# A nanobody against a Sphingomonas PIN domain

The binder covered a surface made of two helical stretches and two loops on a PIN domain nuclease from Sphingomonas, a component of a toxin-antitoxin system. Hydrophobic side chains, exposed backbone and charges of both signs lay side by side on this patch. The binder was a nanobody (VHH), numbered here sequentially along its chain and not by an antibody scheme.

Target sequence: MKLLIDTHVAIWWALGNEKLSLQGRALIGDPGNDISVSIATLWEIAVKNALQRSEPIGVSVDTAARLMDEAGFDVLAIERRHLLAIERLPLHHRDPFDRMLVAQAAVDGYRLVTHDRALAAYGDHVLLV

Starting nanobody: QVQLVESGGGLVQPGGRLRLSCAASGFDFSLFLMQWYRQSPGTERELVAAIAVRRDLTDYGDSVKGRFTISRDNAKTTVYLEMNSLKPEDTATYYCSAFDGDDTYWGRGTQVTVSS

The two are predicted to dock like this:
């Protein structure tokens, strides 16, 4: 399967953190699956660090990118087709980073792997882990 | 509860060396990204070094590559920063950080001053 994983899932896997469920570990660890993260995940980290300058979140963009590279994840760029899809996306969820992930997964034929139960409203291509 | 206690800061001459320690307690050390950040007055905190403990993967800020080394002692649940070839630009408060993908915890910081 082609899997697009969200920020939390990607970091938990990269750290070996057991907050990632057994199902999530099985999906990402299966060599038959192609694992991708979106550039939107790195963008989210950058934005959050810029907004919380006195107490940034606990990972830099460069460190996060390095962790994902060492995990062997492909990084998906944002393309015009993804932006067009966002305009038509139902407003089940308002977080622009999550909406980008849903749009990229739908347009490019990925299953979105997420811990966020709110994203299940977008359909069967969302795998809750 | 999570606690991070830095030590080993002080005054040192240019070209000198120091070793910082961060004693961690109250959490499973192996599941975290342990980091050193630093901050000078009037600046933002910047990454110095990071270690993904379980993966044994390290990363460094560009300004300290080749001069600083992050390491850990799992038995003591302690992270170290070996600082060599210190420069006046390295003068800052150095903070230990623990990150698990959701939450970030910070120590109180330890002062490093590099001057003649």
């Amino acid at each position: 399967m082609k899997l697009l994983i969200d920020t939390h899932v990607a970091i938990w896997w990269a750290l070996g953190n057991e907050k990632l469920s057994l199902q999530g570990r099985a999906l990402i660890g299966d060599p038959g699956n192609d694992i991708s993260v979106s550039i939107a995940t790195l963008w989210e980290i950058a934005v959050k660090n810029a907004l919380q300058r006195s107490e940034p979140i606990g990972v830099s963009v460069d460190t996060a990118a390095r962790l994902m590279d060492e995990a062997g994840f492909d990084v998906l760029a944002i393309e015009r087709r993804h932006l067009l899809a966002i305009e038509r996306l139902p407003l089940h969820h308002r977080d622009p980073f999550d909406r980008m992930l849903v749009a990229q997964a739908a347009v490019d034929g990925y299953r979105l792997v997420t811990h966020d139960r709110a994203l299940a409203a977008y359909g069967d291509h969302v795998l809750l882990v | 509860q999570v606690q991070l206690v830095e030590s080993g800061g002080g005054l040192v001459q240019p070209g000198g060396r120091l070793r910082l320690s961060c004693a961690a307690s109250g959490f499973d050390f192996s599941l975290f990204l342990m980091q050193w950040y630093r901050q000078s007055p009037g600046t933002e905190r910047e990454l110095v070094a990071a270690i993904a403990v379980r993966r044994d993967l390290t990363d460094y800020g560009d300004s300290v590559k080749g001069r600083f080394t992050i390491s850990r002692d799992n038995a003591k649940t302690t992270v170290y920063l070996e600082m060599n070839s210190l420069k006046p630009e390295d003068t800052a408060t150095y903070y230990c950080s623990a990150f698990d993908g959701d939450d970030t915890y910070w120590g109180r910081g330890t002062q490093v001053t590099v001057s003649s």

All structures were models, and whether a swap strengthened, weakened or preserved binding was decided by computation, not measurement. Each variant was built from and compared with the current lead, which was initially the starting nanobody.

## The helical faces and their borders

In silico, R55V was not expected to alter affinity appreciably. The binder's Arg55, in CDR2, had hydrogen-bonded to the backbone of target Trp13 and Ala14, whereas valine rested against Ala14 and Glu70. Nonpolar contact apparently made up for the lost polar bonds, and the current lead stayed as it was.

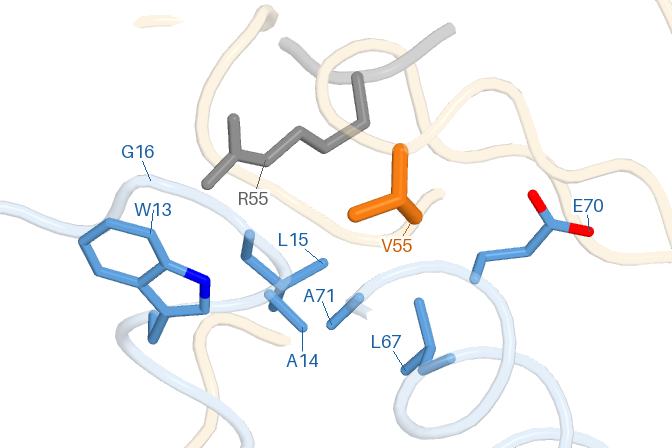
R55V near target Trp13, Ala14 and Glu70, with the old side chain gray, the new one orange and target residues blue. Here and below, any dashes link polar atoms that lie close in one sampled model; the description keeps to bonds found in a majority of the models.

The D59M/T104R variant was predicted to bind the target far worse. In CDR2, Asp59 had hydrogen-bonded to target Thr63 and lain against Arg66, while Thr104 in CDR3 had bonded to the backbone of target Gly58. Both short polar side chains gave way to long ones. No reliable binding mode emerged, so the damage could not be traced to either swap.

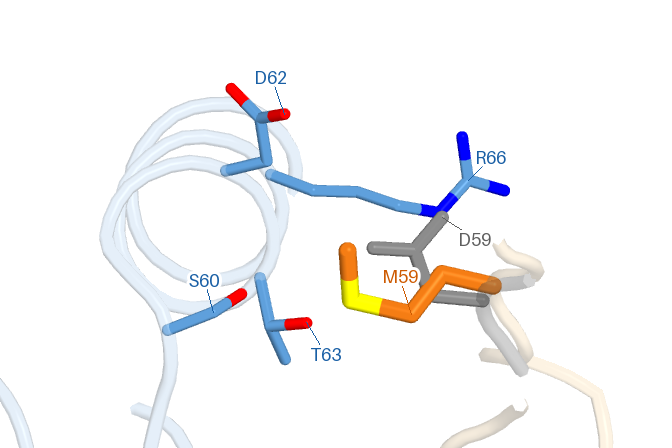
D59M near target Asp62, Thr63 and Arg66, with the variant laid onto the earlier design's pose.

Judged against the current lead, L31M/R54P/F99M/D100N conferred greatly diminished predicted binding. It removed the charges behind the salt bridges from binder Arg54 to target Glu18 and from binder Asp100 to target Lys19. It also replaced Leu31, beside target Asn17, and the Phe99 ring that had covered target Ile11, Gly58 and Val59. The variant could not be placed with confidence, and no single cause stood out.

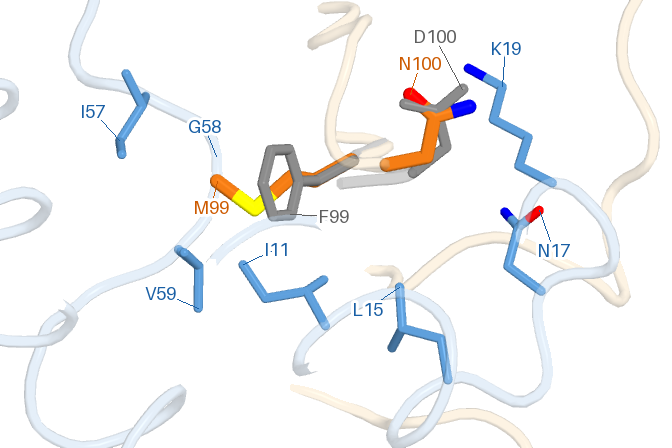
F99M/D100N near target Ile11, Asn17, Lys19 and Val59, with the variant overlaid on the earlier design's pose.

D59Y/S97N left the binder's modelled hold on the target much looser. Tyrosine still lay against target Arg66 but lacked the aspartate's hydrogen bond to Thr63. Asn97 in CDR3, like the serine before it, only grazed target Gly58. Farther away, binder Leu31 lost target Asn17 and binder Asp100 lost its backbone bond to Trp12, suggesting that the disturbance had spread across the interface.

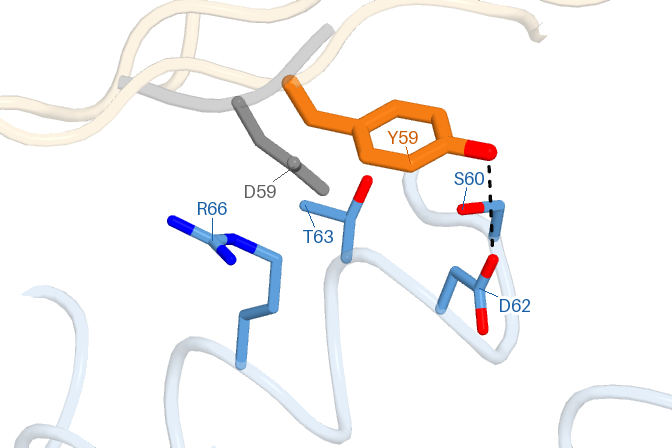
D59Y beside target Asp62, Thr63 and Arg66.

With Q35L/A52V/L57Y/D59T, the result was a looser predicted binder than the current lead. Leucine could not reproduce the hydrogen bond from binder Gln35 to the backbone of target Gly58, and Thr59 bonded to target Arg66 instead of Thr63. Val52 gained contact with target Leu15, and Tyr57 kept the leucine's contacts with Leu67 and Glu70. New hydrogen bonds elsewhere evidently did not offset the losses, which included binder Leu33's contact with target Val59 and Thr63.

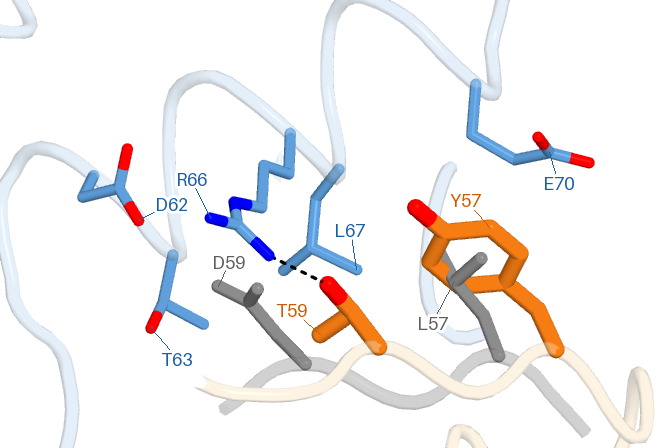
D59T/L57Y along target Thr63, Arg66, Leu67 and Glu70.

By computation, L33G/R55K/L57N/T58G was expected to lower affinity sharply. Binder Leu33 in CDR1 had sat against target Leu15, Val59 and Thr63, and binder Leu57 against Leu67 and Glu70. The variant also replaced Arg55 and Thr58, whose backbone had bonded to target Arg66. It found no dependable pose. Stripping away both leucines was a plausible cause, although the added glycines could also have loosened the binder's structure.

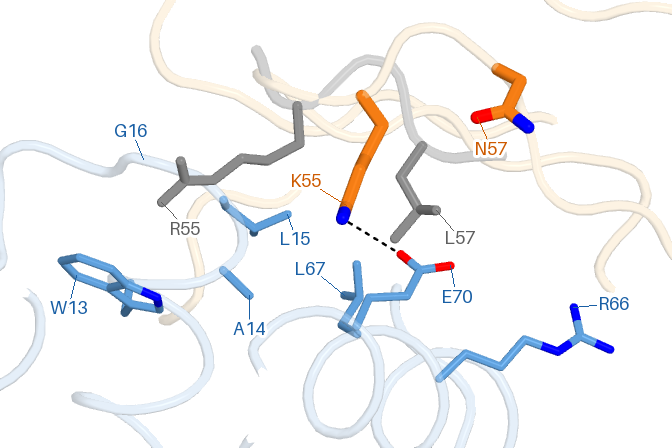
R55K/L57N near target Trp13, Ala14, Leu67 and Glu70.

D59E was predicted to make the nanobody bind worse. The longer glutamate formed a salt bridge with target Arg66, but it gave up the hydrogen bond to Thr63 and came close to the like charge of target Asp62. Because this swap came alone, it suggested that the reach of the acid mattered, with aspartate better placed for Thr63.

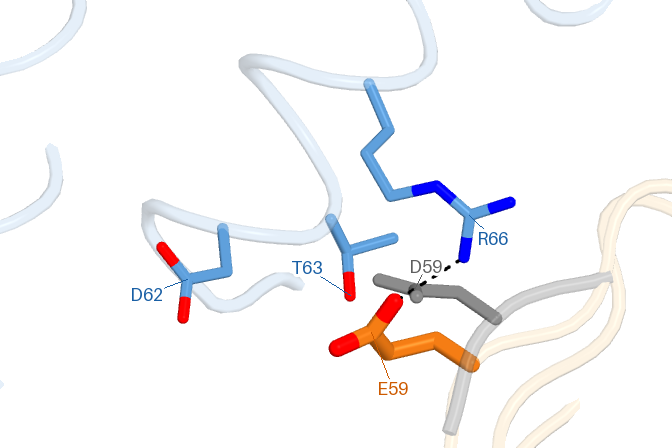
D59E among target Asp62, Thr63 and Arg66.

Relative to the current lead, D59G/S97D brought a large drop in predicted binding. Glycine removed the side chain that had engaged target Thr63 and Arg66, while Asp97 put a charge where serine had only brushed target Gly58. Either might have been costly, and without a trustworthy pose their effects could not be separated.

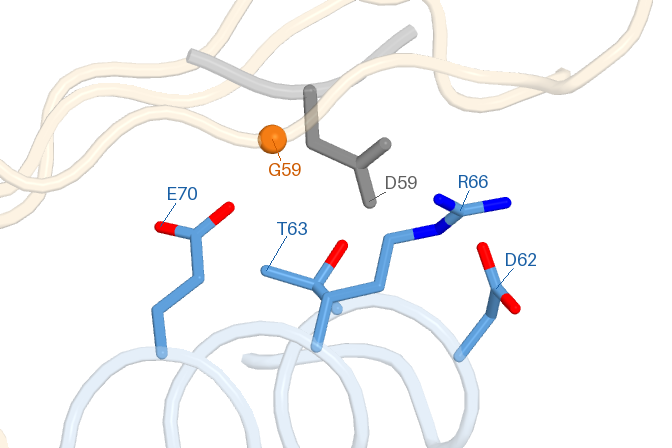
D59G near target Asp62, Thr63 and Arg66.

L57Q left the predicted grip on the target far weaker. The binder's leucine had lain on target Leu67 and against Glu70, and with glutamine no convincing complex was obtained. The two side chains are broadly similar in size, so the likely problem was a polar amide on a patch that favored nonpolar cover.

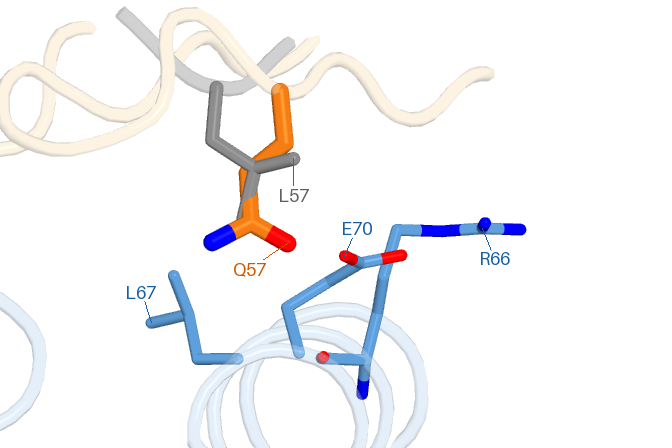
L57Q facing target Arg66, Leu67 and Glu70.

## Around the target's Trp12 and Asn17

The D100E variant came out as a much looser binder in the prediction. Like the aspartate, this CDR3 glutamate made backbone hydrogen bonds to target Trp12 and Asn17 and a salt bridge with Lys19, and it also lay against that lysine. The contacts did not explain the large loss.

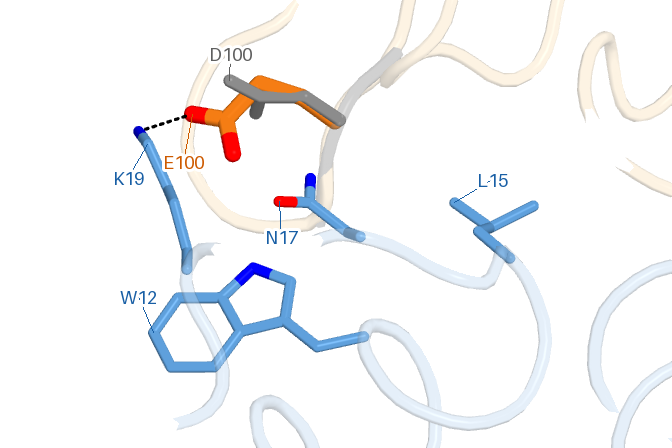
D100E near target Trp12, Asn17 and Lys19.

In silico, L31G was expected to raise affinity, and it became the current lead. This CDR1 position kept its backbone hydrogen bond to target Asn17 while losing the leucine's contact with it. Binder Asp100 settled against target Lys19, though binder Asp28 drew near the like-charged Glu18. The backbone seemed to be the useful part of position 31, and glycine may have let it fit more easily against this polar loop.

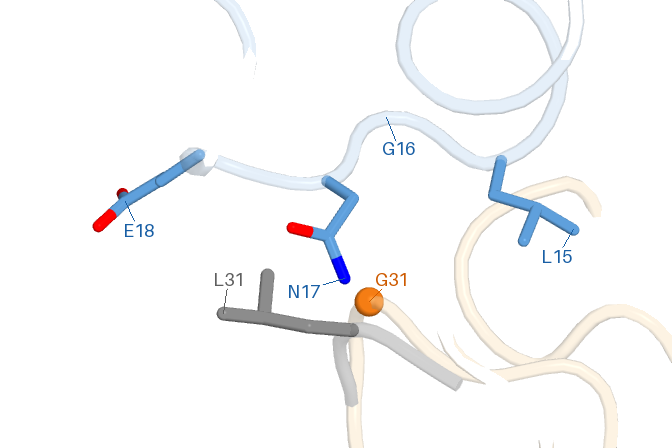
L31G beside target Gly16, Asn17 and Glu18.

L33I/L57W/D59Y/D102N was computed to make binding far worse. It reshaped the binder's hydrophobic side chains at 33 and 57 and removed Asp59, which in the current lead engaged target Thr63 and formed a salt bridge with Arg66. It also neutralized Asp102 in CDR3, a partner of target His8, Trp12 and Lys19. No credible pose remained to show which change mattered most.

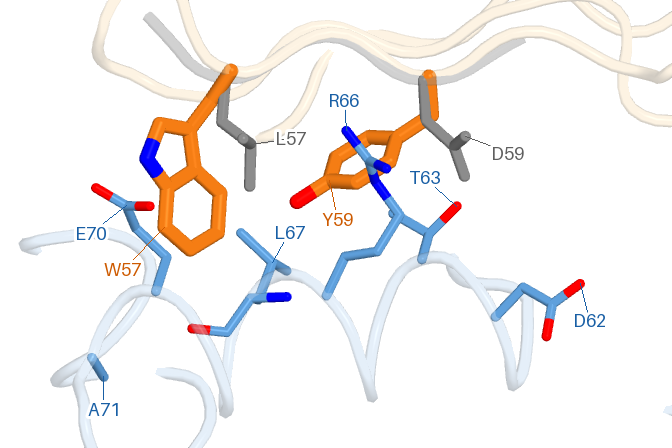
L57W/D59Y near target Thr63, Arg66, Leu67 and Glu70, with the variant superposed on the earlier design's pose.

Set against the current lead, R55V/G101I conferred improved predicted binding, and both swaps were carried forward. Binder Gly101 had offered only a backbone hydrogen bond to target His8, whereas isoleucine nestled against Thr7, His8, Ile11 and Trp12. Val55 exchanged the arginine's hydrogen bonds for contact with target Ala14, Glu70 and Ala71. Since R55V alone had been neutral, covering the hydrophobic helix face with Ile101 was a likely source of the gain, but that swap was never tested by itself.

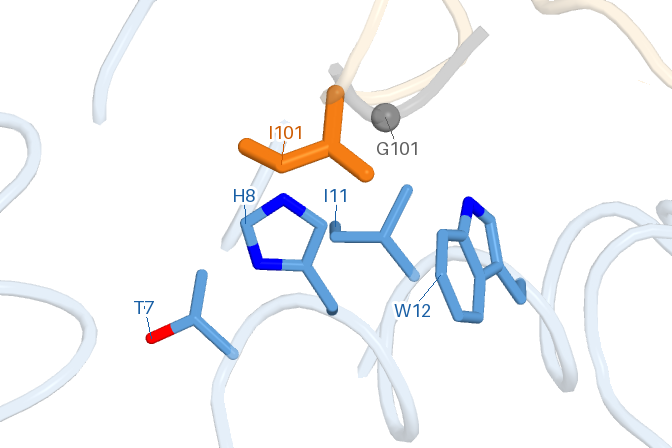
G101I against target Thr7, His8, Ile11 and Trp12.

## The target's Pro56 loop and the CDR2 edge

F32Y/V53N/F99W/T104N left the modelled hold tighter, and this variant became the current lead. Binder Phe99 had by then been touching target Gly58 and Val59, and the larger tryptophan also reached Ile11 and Leu15. Asn104 hydrogen-bonded to the backbone of target Pro56, where threonine had bonded to Ile57. Binder Tyr32 and Asn53 only skimmed the surface. Elsewhere, Val55 gained a backbone bond with target Ala14, and Asp102 lost its salt bridge to Lys19. Broader hydrophobic cover was a reasonable explanation, though the credit belonged to the group.

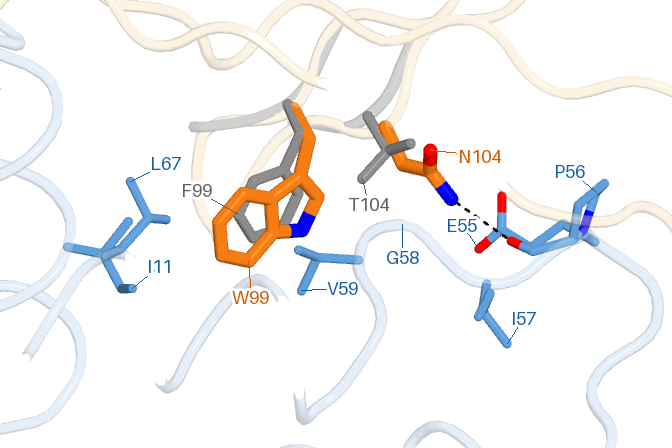
F99W/T104N near target Ile11, Pro56, Gly58 and Val59.

D56G yielded a binder predicted to be about as tight as the current lead, and it was not kept. The binder's Asp56, in CDR2, had made only glancing contact with target Glu70, and glycine made no lasting contact at all. The position appeared to contribute little to the interface.

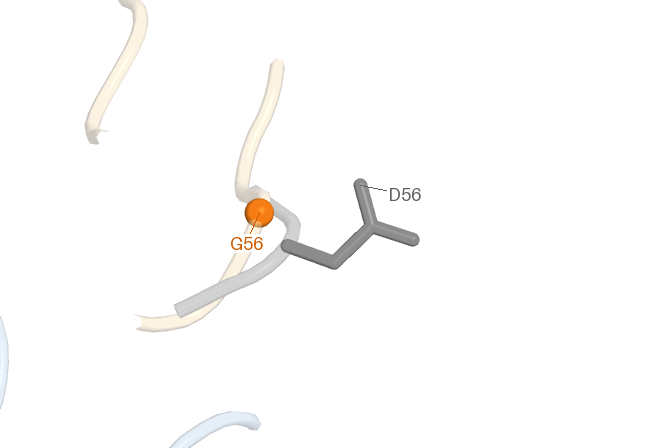
D56G, with no target residue close enough to be drawn.

In the calculations, V55R was expected to lower affinity. Valine had fitted against target Ala14, Glu70 and Ala71, with a backbone bond to Ala14. The restored arginine found no stable partner, not even its original ones, and neighboring Arg54 lost contact with target Gly16. The two residues had been interchangeable in the starting design, so the preference for valine probably depended on the swaps adopted since.

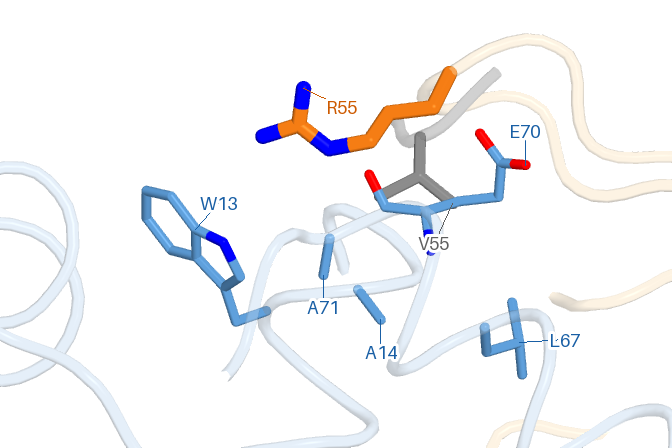
V55R near target Ala14, Glu70 and Ala71.

L57D was predicted to make the nanobody bind far worse. Aspartate gained a salt bridge with target Arg66, but it lost the leucine's contact with Leu67 and brought a negative charge close to Glu70. As with glutamine, the result suggested that this site needed nonpolar cover, for which an ion pair was no substitute.

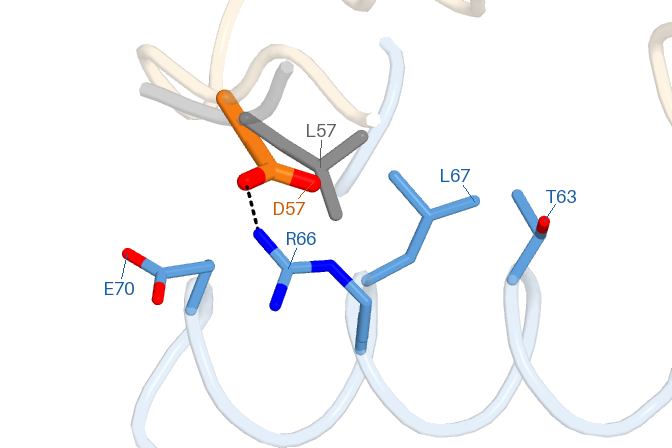
L57D among target Arg66, Leu67 and Glu70.

## What the target's surface favored

The best design carried L31G/F32Y/V53N/R55V/F99W/G101I/T104N. It had a confidently modelled interface and was predicted to bind far better than the starting nanobody.

Final nanobody: QVQLVESGGGLVQPGGRLRLSCAASGFDFSGYLMQWYRQSPGTERELVAAIANRVDLTDYGDSVKGRFTISRDNAKTTVYLEMNSLKPEDTATYYCSAWDIDDNYWGRGTQVTVSS

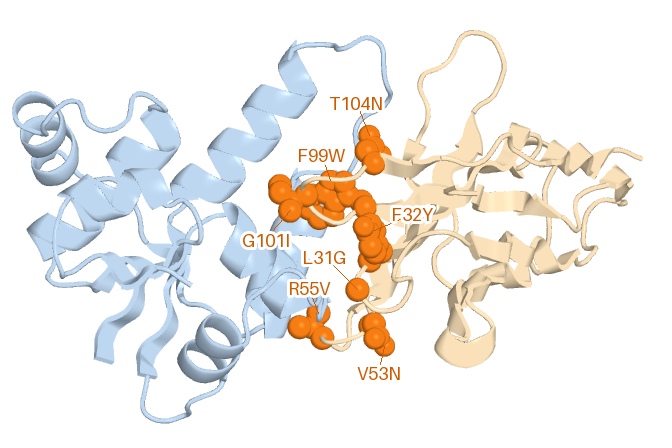
The whole final complex, with the target pale blue, the binder pale orange and side chains that differ from the start as orange spheres.

The predictions favored hydrophobic cover on both target helices. In the binder, that meant isoleucine at 101 against target Ile11 and Trp12, tryptophan at 99 spanning Ile11, Leu15 and Val59, and leucines at 33 and 57 over Leu67. The clearest evidence was at 57, since swaps at 33, 99 and 101 came only in groups. Compact valine suited 55 in the later design, and glycine was preferred to leucine at 31.

Around that cover, the models favored short acids: binder Asp59 for target Thr63 and Arg66, and binder Asp100 for Asn17 and Lys19. Binder Gln35 and Asn104 supplied amides for the exposed backbone of target Gly58 and Pro56, although neither was tested alone.

The predictions argued against glutamine or aspartate at binder position 57 and against lengthening Asp59 or Asp100 to glutamate. They also discouraged trading an established contact for a salt bridge to target Arg66, which lay between the acidic Asp62 and Glu70.